Researcher: The target is the mercuric transport protein periplasmic component from Candidatus Heimdallarchaeota archaeon LC_3, or possibly one domain of it: MLNKKISKFSIFGMNCGNCVRNIRNSLTKIKGIDRVSINFFKKEAEIIFDPKFIQISTITEVINSLGYKGQEIATFELNQ

The starting antibody Fv, numbered sequentially along each chain, is: VH: QVQLVQSGPEVKKPGTSMKISCKASGFTITNRVIQWVRQARGQRLEWIGWIFVDNGETNYAQKFQERVTITRDMSTSTAYMELSSLRSEDTAVYYCAASSGLNWGMQYWGQGTLVTVSS VL: DIQMTQSPSSLSASVGDRVTITCRASQSVQLQLNWYQQKPGRAPKLLIYAADDLQSGVPSRFSGSGSGTDFTLTISSLQPEDFATYYCQQTRSEPYTFGQGTKLEIK

Predicted structure:
Amino acid sequence: MLNKKISKFSIFGMNCGNCVRNIRNSLTKIKGIDRVSINFFKKEAEIIFDPKFIQISTITEVINSLGYKGQEIATFELNQ
Amino acid sequence: QVQLVQSGPEVKKPGTSMKISCKASGFTITNRVIQWVRQARGQRLEWIGWIFVDNGETNYAQKFQERVTITRDMSTSTAYMELSSLRSEDTAVYYCAASSGLNWGMQYWGQGTLVTVSS
Amino acid sequence: DIQMTQSPSSLSASVGDRVTITCRASQSVQLQLNWYQQKPGRAPKLLIYAADDLQSGVPSRFSGSGSGTDFTLTISSLQPEDFATYYCQQTRSEPYTFGQGTKLEIK
Repeated sequence: MLNKKISKFSIFGMNCGNCVRNIRNSLTKIKGIDRVSINFFKKEAEIIFDPKFIQISTITEVINSLGYKGQEIATFELNQ
Repeated sequence: QVQLVQSGPEVKKPGTSMKISCKASGFTITNRVIQWVRQARGQRLEWIGWIFVDNGETNYAQKFQERVTITRDMSTSTAYMELSSLRSEDTAVYYCAASSGLNWGMQYWGQGTLVTVSS
Repeated sequence: DIQMTQSPSSLSASVGDRVTITCRASQSVQLQLNWYQQKPGRAPKLLIYAADDLQSGVPSRFSGSGSGTDFTLTISSLQPEDFATYYCQQTRSEPYTFGQGTKLEIK
């Protein structure tokens, strides 16, 4: 997990169980995304990623391209 | 119309170096990853390394780390791979390929460059 | 290194047959799995990326499925031009390894 970050996103428009699967699968297909955990009731996602391959702005663009509104809440360095 | 054009075949002696060019035709390589693979006769494809074209950052398979250098020239839309200290087991067809920054499937491939290493 | 094992190593089939090729990873690659077709003397051609996304210009008779460690390439109705060797590749963890290939021959 060296050089990884963890970001929390709020996701507006996530209204069904299929939304969770669609968002998780689409993000997991992207190079540099290590893990996607979605809390449907909070409308939040936790994303572990490698900043060498992908940036927060790109993650946001992907969420938005799926028809949702993603907003980064917080980002931290992932402890070793 | 979109293609990657590689330099021609080479015959090399052991202990020397080779350098292959990979030029984009019909597009530019900006916003792309260029990856290099090789294939010895009758064998599976073997991944060598990649370069992020926009910033020049590279990474190599550990097997090649001490002998390979991947570079690019953005003004000519050309990537290069150099392999030093050649040995007979480096005889293979070498390919360059372009991927997007988001998915790393190799969408566009060069025609391949045969490098023969013989004493 | 993540080892990629394809099954079968070769097969023969007739035009019109449904063909299934499998690929198994030694550890999870999630959805970071690609399929390529290679004809003799030619560069590989991308068919499927991200496990199940069809590359532009590839006929719809090709499809991919699976996640984690087990993946499948399917040709729904084999055509004469589908003679080739097929490779899977993972791009989850370096080195980005390929399967040993599956040679498809037409009866």

Modeller: All structures and binding effects discussed here are predicted by computation, not measured.

Researcher: What does heavy Phe52Tyr + Glu57Asp do in CDR-H2?

Modeller: Predicted binding is far weaker. Heavy Phe52 originally rests against target Phe53, and Glu57 grazes target Lys52, but the variant has no reliable placement. The added hydroxyl or the shorter acid could be responsible.

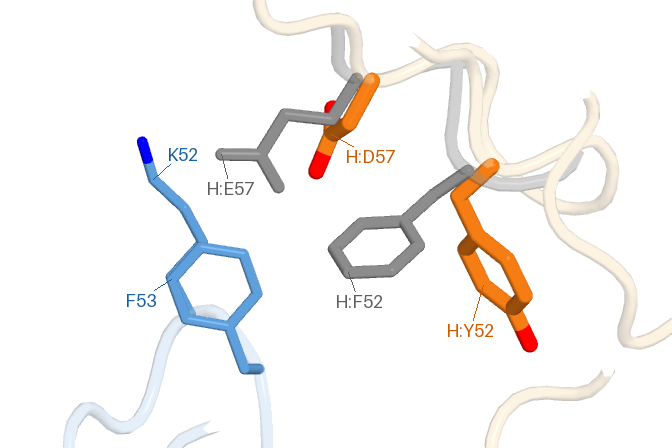
Heavy Phe52Tyr + Glu57Asp laid onto the earlier pose near target Lys52 and Phe53, with old side chains gray, new ones orange and target residues blue. These views use one predicted model apiece and draw its polar contacts as dashes; the description keeps to bonds found in a majority of the models.

Researcher: And light Thr91Leu + Tyr96Asp, in CDR-L3?

Modeller: Predicted binding is about the same. Position 91 keeps its backbone hydrogen bond to target Lys31, while Asp96 replaces tyrosine's hydrogen bond and packing with a salt bridge to that lysine. Heavy Leu102 gains contact with target Ile30 and Thr58, and light Gln32 shifts a hydrogen bond from target Lys29 to Ile33. The starting sequence remains the working design.

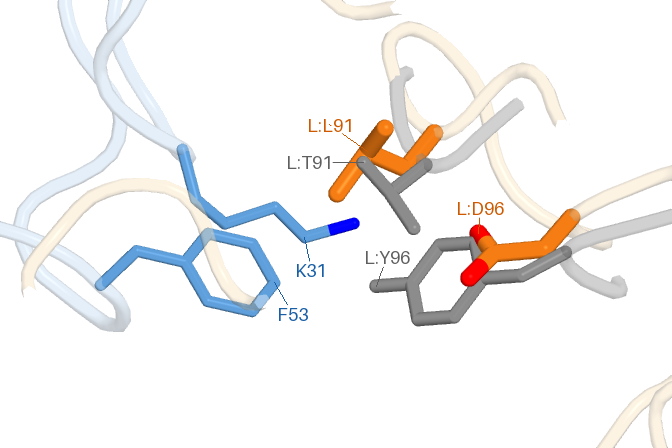
Light Thr91Leu + Tyr96Asp near target Lys31 and Phe53.

Researcher: What about light Asp53Thr + Tyr96Asp?

Modeller: This is a much poorer predicted binder, with no dependable pose. Neutral threonine cannot reproduce light Asp53's salt bridge to Lys29 on the target helix. Since Asp96 is tolerated alongside Leu91, suspicion falls on Asp53Thr, though it is not isolated.

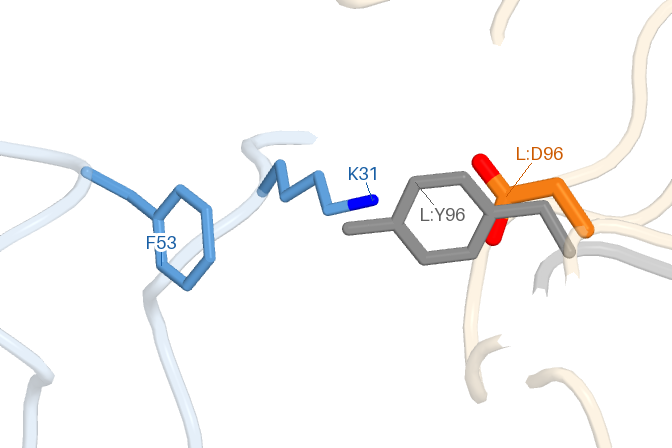
Light Tyr96Asp near target Lys31 and Phe53.

Researcher: How does heavy Trp104Gln fare in CDR-H3?

Modeller: Predicted binding is much weaker. The tryptophan lies against Lys31 and Phe53 in the target's loops, and without it the complex is uncertain. Smaller, polar glutamine probably cannot cover both lysine's hydrocarbon stem and an aromatic ring.

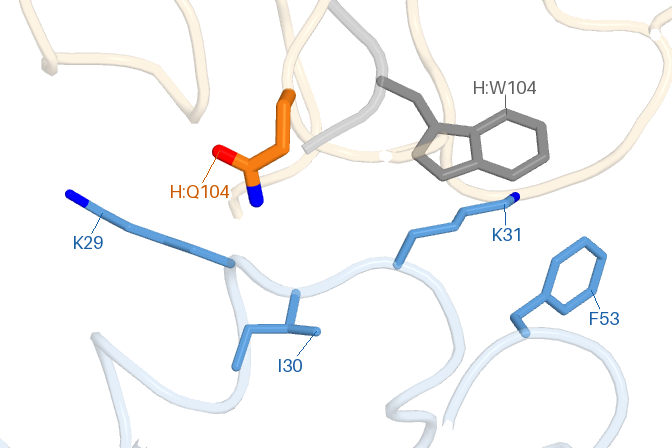
Heavy Trp104Gln laid onto the earlier pose near target Lys31 and Phe53.

Researcher: And light Arg92Gln, in CDR-L3?

Modeller: It makes a far poorer predicted binder. The salt bridge to Asp34 on a target strand disappears, and light Gln30 and Gln32 lose contacts with target Thr28. Gln92's new backbone hydrogen bond to target Lys31 apparently cannot compensate.

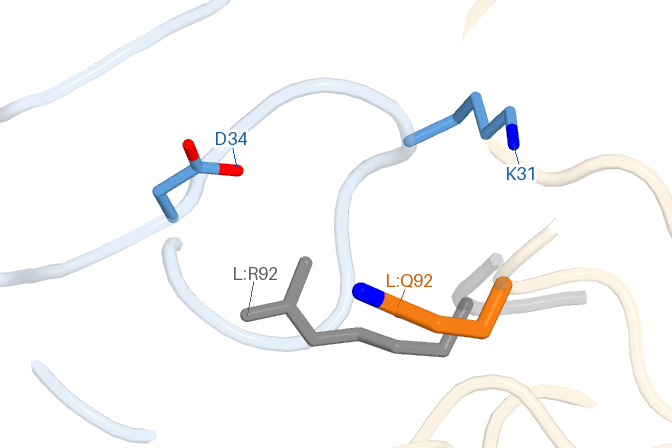
Light Arg92Gln near target Lys31 and Asp34.

Researcher: What happens with light Gln32Lys, in CDR-L1?

Modeller: Predicted binding is stronger, and this becomes the working design. Glutamine hydrogen-bonds to the backbone of target Thr28 and Lys29, whereas lysine bonds to that of Thr28 and Ile33. Its flexible, positively charged side chain plausibly suits the carbonyl oxygens where the helix gives way to a loop.

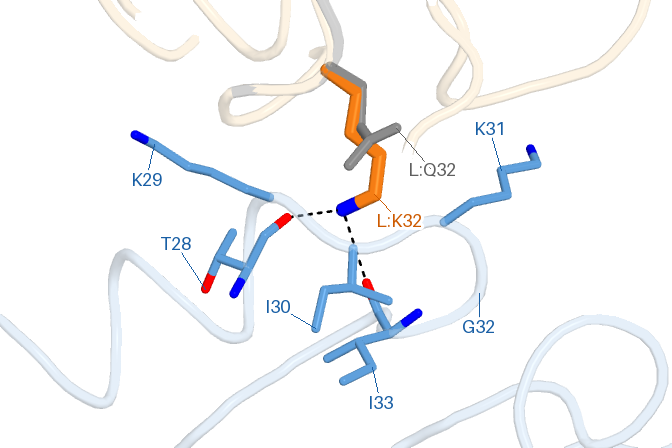
Light Gln32Lys beside the target stretch from Thr28 to Ile33.

Researcher: With Lys32 in place, what does heavy Phe52Met do?

Modeller: Predicted binding hardly changes, so the swap is left out. Methionine touches target Lys52 and Phe53, as phenylalanine does in the working design, suggesting that a ring is optional here. Heavy Glu57 gains a salt bridge to target Lys52 without evident benefit.

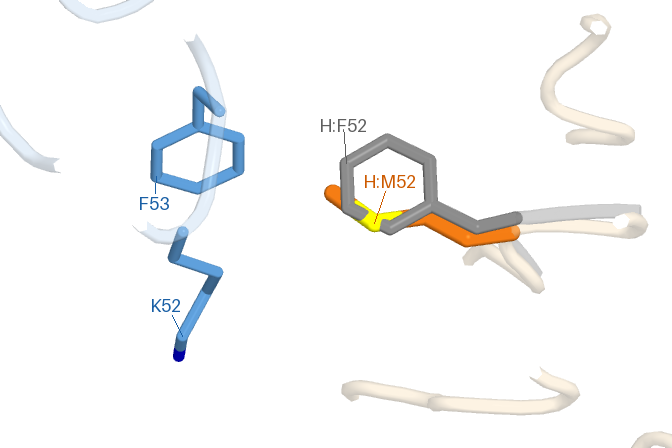
Heavy Phe52Met near target Lys52 and Phe53.

Researcher: And heavy Glu57Leu?

Modeller: It is a comparable predicted binder and is not kept. Both side chains lie against target Lys52, so the negative charge seems dispensable.

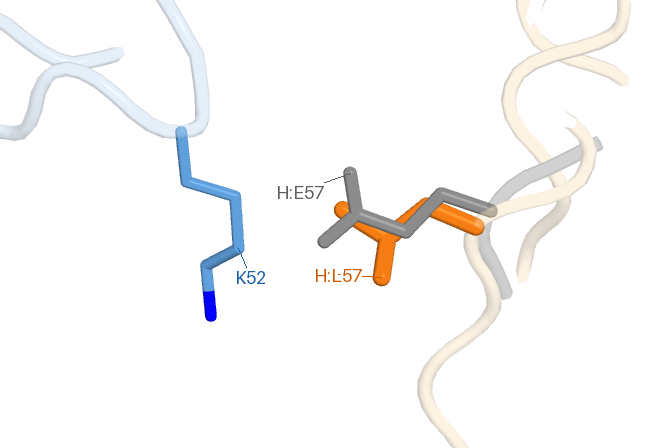
Heavy Glu57Leu near target Lys52.

Researcher: How about heavy Phe52Ile?

Modeller: Predicted binding is weaker. Isoleucine loses target Phe53 and only brushes Lys52. It is hydrophobic like phenylalanine and methionine, but its shorter, branched shape probably lacks their reach.

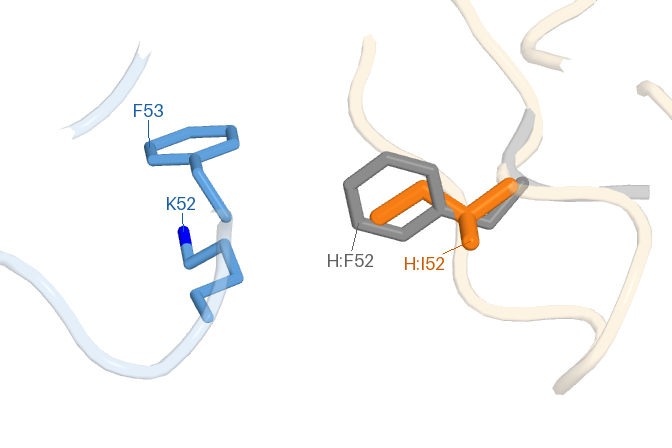
Heavy Phe52Ile near target Lys52 and Phe53.

Researcher: What does heavy Trp104Gln do now that light Lys32 is present?

Modeller: Again the design is a much poorer predicted binder, and its placement is unreliable. Light Lys32 apparently cannot make up for removing tryptophan's contact with target Lys31 and Phe53.

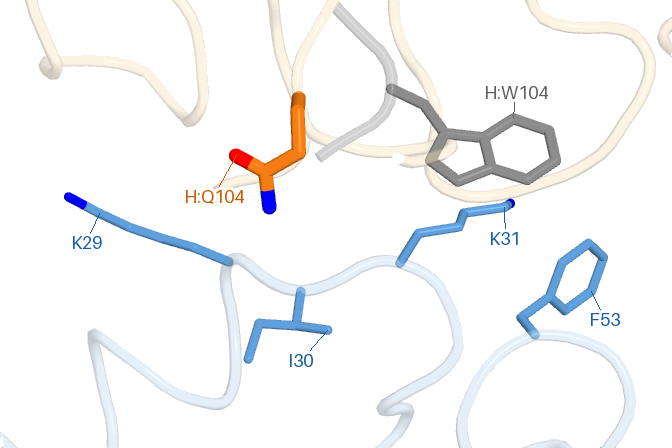
Heavy Trp104Gln overlaid on the working design's pose near target Lys31 and Phe53.

Researcher: And light Leu31Tyr + Asp53Tyr, in CDR-L1 and CDR-L2?

Modeller: Predicted binding is far weaker, and no trustworthy pose emerges. In the working design, Leu31 sits against target Asn25 and Lys29, and Asp53 pairs with Lys29's charge. Two bulky rings may crowd that helix, or the missing acid may matter; these effects cannot be separated.

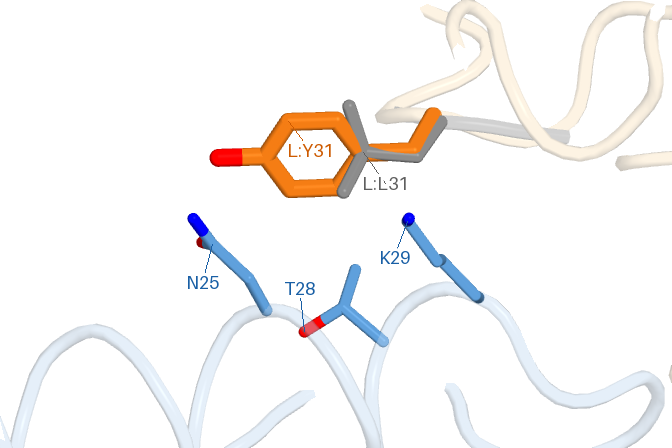
Light Leu31Tyr laid onto the earlier pose near target Asn25, Thr28 and Lys29.

Researcher: What about heavy Trp50Val, in CDR-H2?

Modeller: Predicted binding stays roughly level, so tryptophan remains. Valine gives up the packing against target Lys52 and Phe53, while heavy Asn59 gains a hydrogen bond to Lys52, perhaps offsetting the loss. This tryptophan looks more replaceable than heavy Trp104.

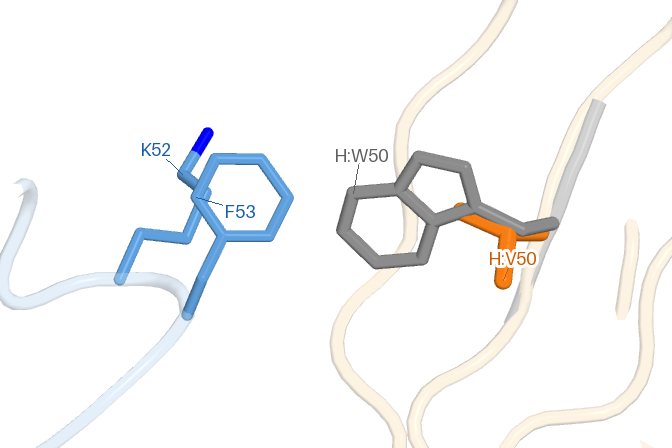
Heavy Trp50Val near target Lys52 and Phe53.

Researcher: And heavy Asn59Tyr?

Modeller: It is neither a better nor a poorer predicted binder, and is set aside. Asparagine only skims target Lys52 and tyrosine makes no lasting contact, so little seems at stake.

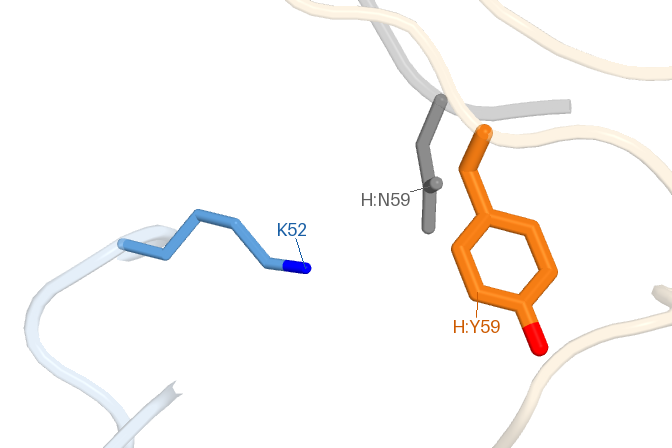
Heavy Asn59Tyr near target Lys52.

Researcher: What comes of heavy Phe52Met + light Thr91Ile?

Modeller: This is a better predicted binder, and both swaps join the working design. Met52 retains contact with target Lys52 and Phe53, and Ile91 retains the backbone hydrogen bond to target Lys31. Phe52Met alone makes little difference, which points to Ile91 or the combination, but the contacts do not explain the gain.

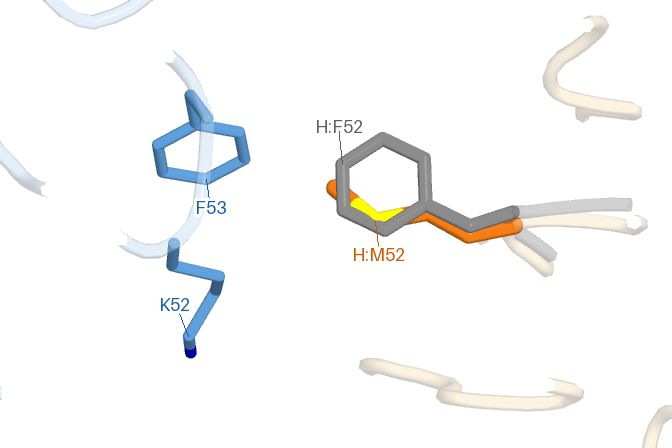
Heavy Phe52Met near target Lys52 and Phe53.

Researcher: How does light Arg92Leu fare on that background?

Modeller: Predicted binding is weaker. Leucine forfeits the salt bridge to target Asp34 and makes only glancing contact with Lys31. With both a polar and a hydrophobic replacement falling short, arginine's charge probably matters.

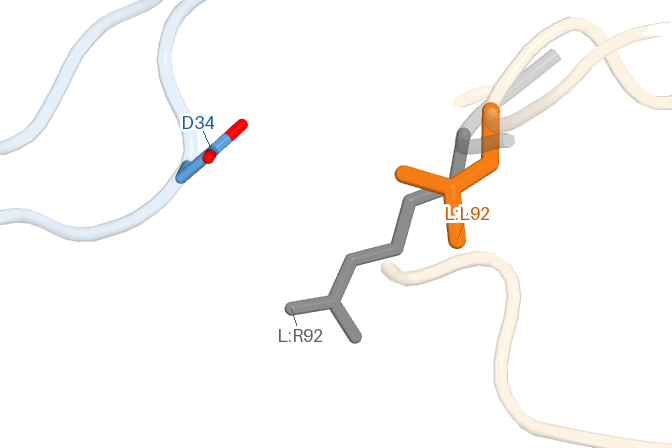
Light Arg92Leu near target Asp34.

Researcher: And light Ala50Tyr + Tyr96Lys, in CDR-L2 and CDR-L3?

Modeller: The pair gives a far poorer predicted binder that cannot be placed with confidence. Small Ala50 fits against target Lys29, where tyrosine may clash. Lys96 puts a positive charge where Tyr96 hydrogen-bonds to and rests against target Lys31, so repulsion is also possible.

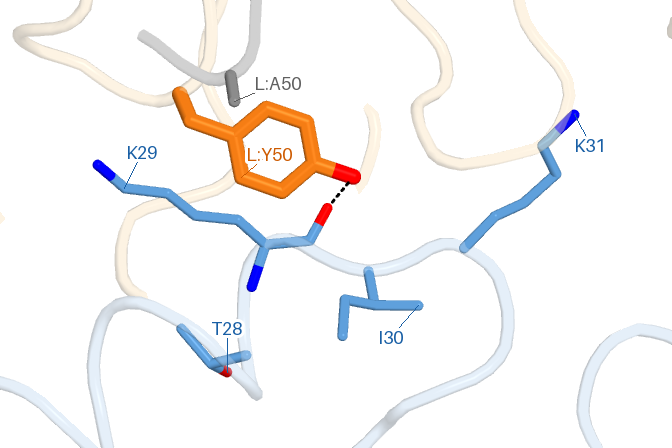
Light Ala50Tyr near target Thr28, Lys29, Ile30 and Lys31.

Researcher: What does heavy Gly101Lys do in CDR-H3?

Modeller: Predicted binding is stronger, and the swap is kept. Glycine has no persistent target contact, lysine only grazes target Lys31 and Phe53, and heavy Met52 loses its contact with target Lys52. These changes do not account for the gain; replacing flexible glycine might steady the loop, but that is conjecture.

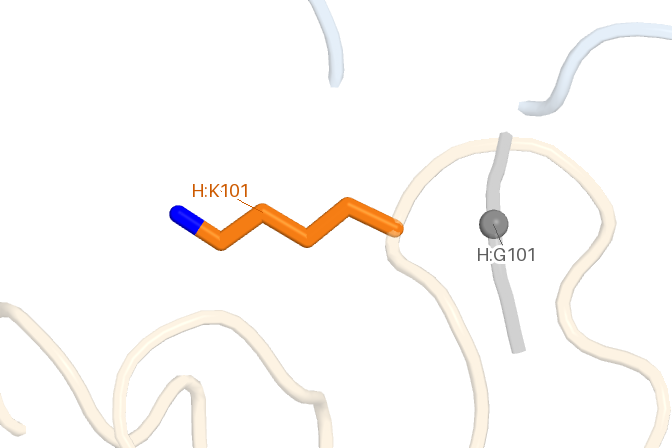
Heavy Gly101Lys with the old binder laid onto the new pose, and no target residue close enough to be drawn.

Researcher: Which design is best overall?

Modeller: The one with heavy Phe52Met + Gly101Lys and light Gln32Lys + Thr91Ile. It is a far better predicted binder than the start, with a confidently modelled interface: VH: QVQLVQSGPEVKKPGTSMKISCKASGFTITNRVIQWVRQARGQRLEWIGWIMVDNGETNYAQKFQERVTITRDMSTSTAYMELSSLRSEDTAVYYCAASSKLNWGMQYWGQGTLVTVSS VL: DIQMTQSPSSLSASVGDRVTITCRASQSVQLKLNWYQQKPGRAPKLLIYAADDLQSGVPSRFSGSGSGTDFTLTISSLQPEDFATYYCQQIRSEPYTFGQGTKLEIK

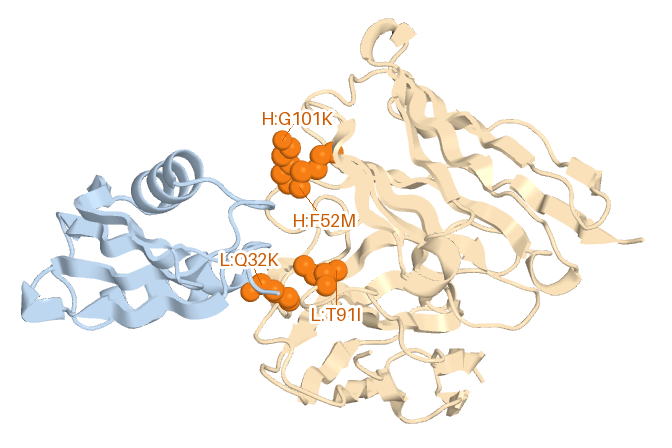
The whole final complex, target pale blue and binder pale orange, with side chains that differ from the start as orange spheres.

Researcher: What does this target want from a binder?

Modeller: Around target Lys31 and Phe53, the predictions favor a broad aromatic at heavy Trp104 and a long hydrophobic side chain, methionine or phenylalanine, at heavy 52. Target Lys31 also takes hydrogen bonds from light Tyr96 and the backbones of heavy Leu102 and light Ile91. Heavy 50, 57 and 59 each tolerate a very different residue.

Along the target helix, they favor light Lys32 for bonding to the backbone, light Leu31 and Ala50 for close packing, and the acids light Asp52 and Asp53 opposite target Lys29. Light Arg92 is worth keeping, although its salt bridge to target Asp34 is not among the final model's contacts. Heavy Lys101 and light Ile91 belong to the favored design for reasons that remain unclear.

The predictions argue against glutamine at heavy 104, isoleucine at heavy 52 and neutral replacements for light Arg92. More tentatively, because the evidence comes from paired swaps, they discourage tyrosine at heavy 52, removing light Asp53, adding bulk beside target Lys29 and placing a positive charge at light 96.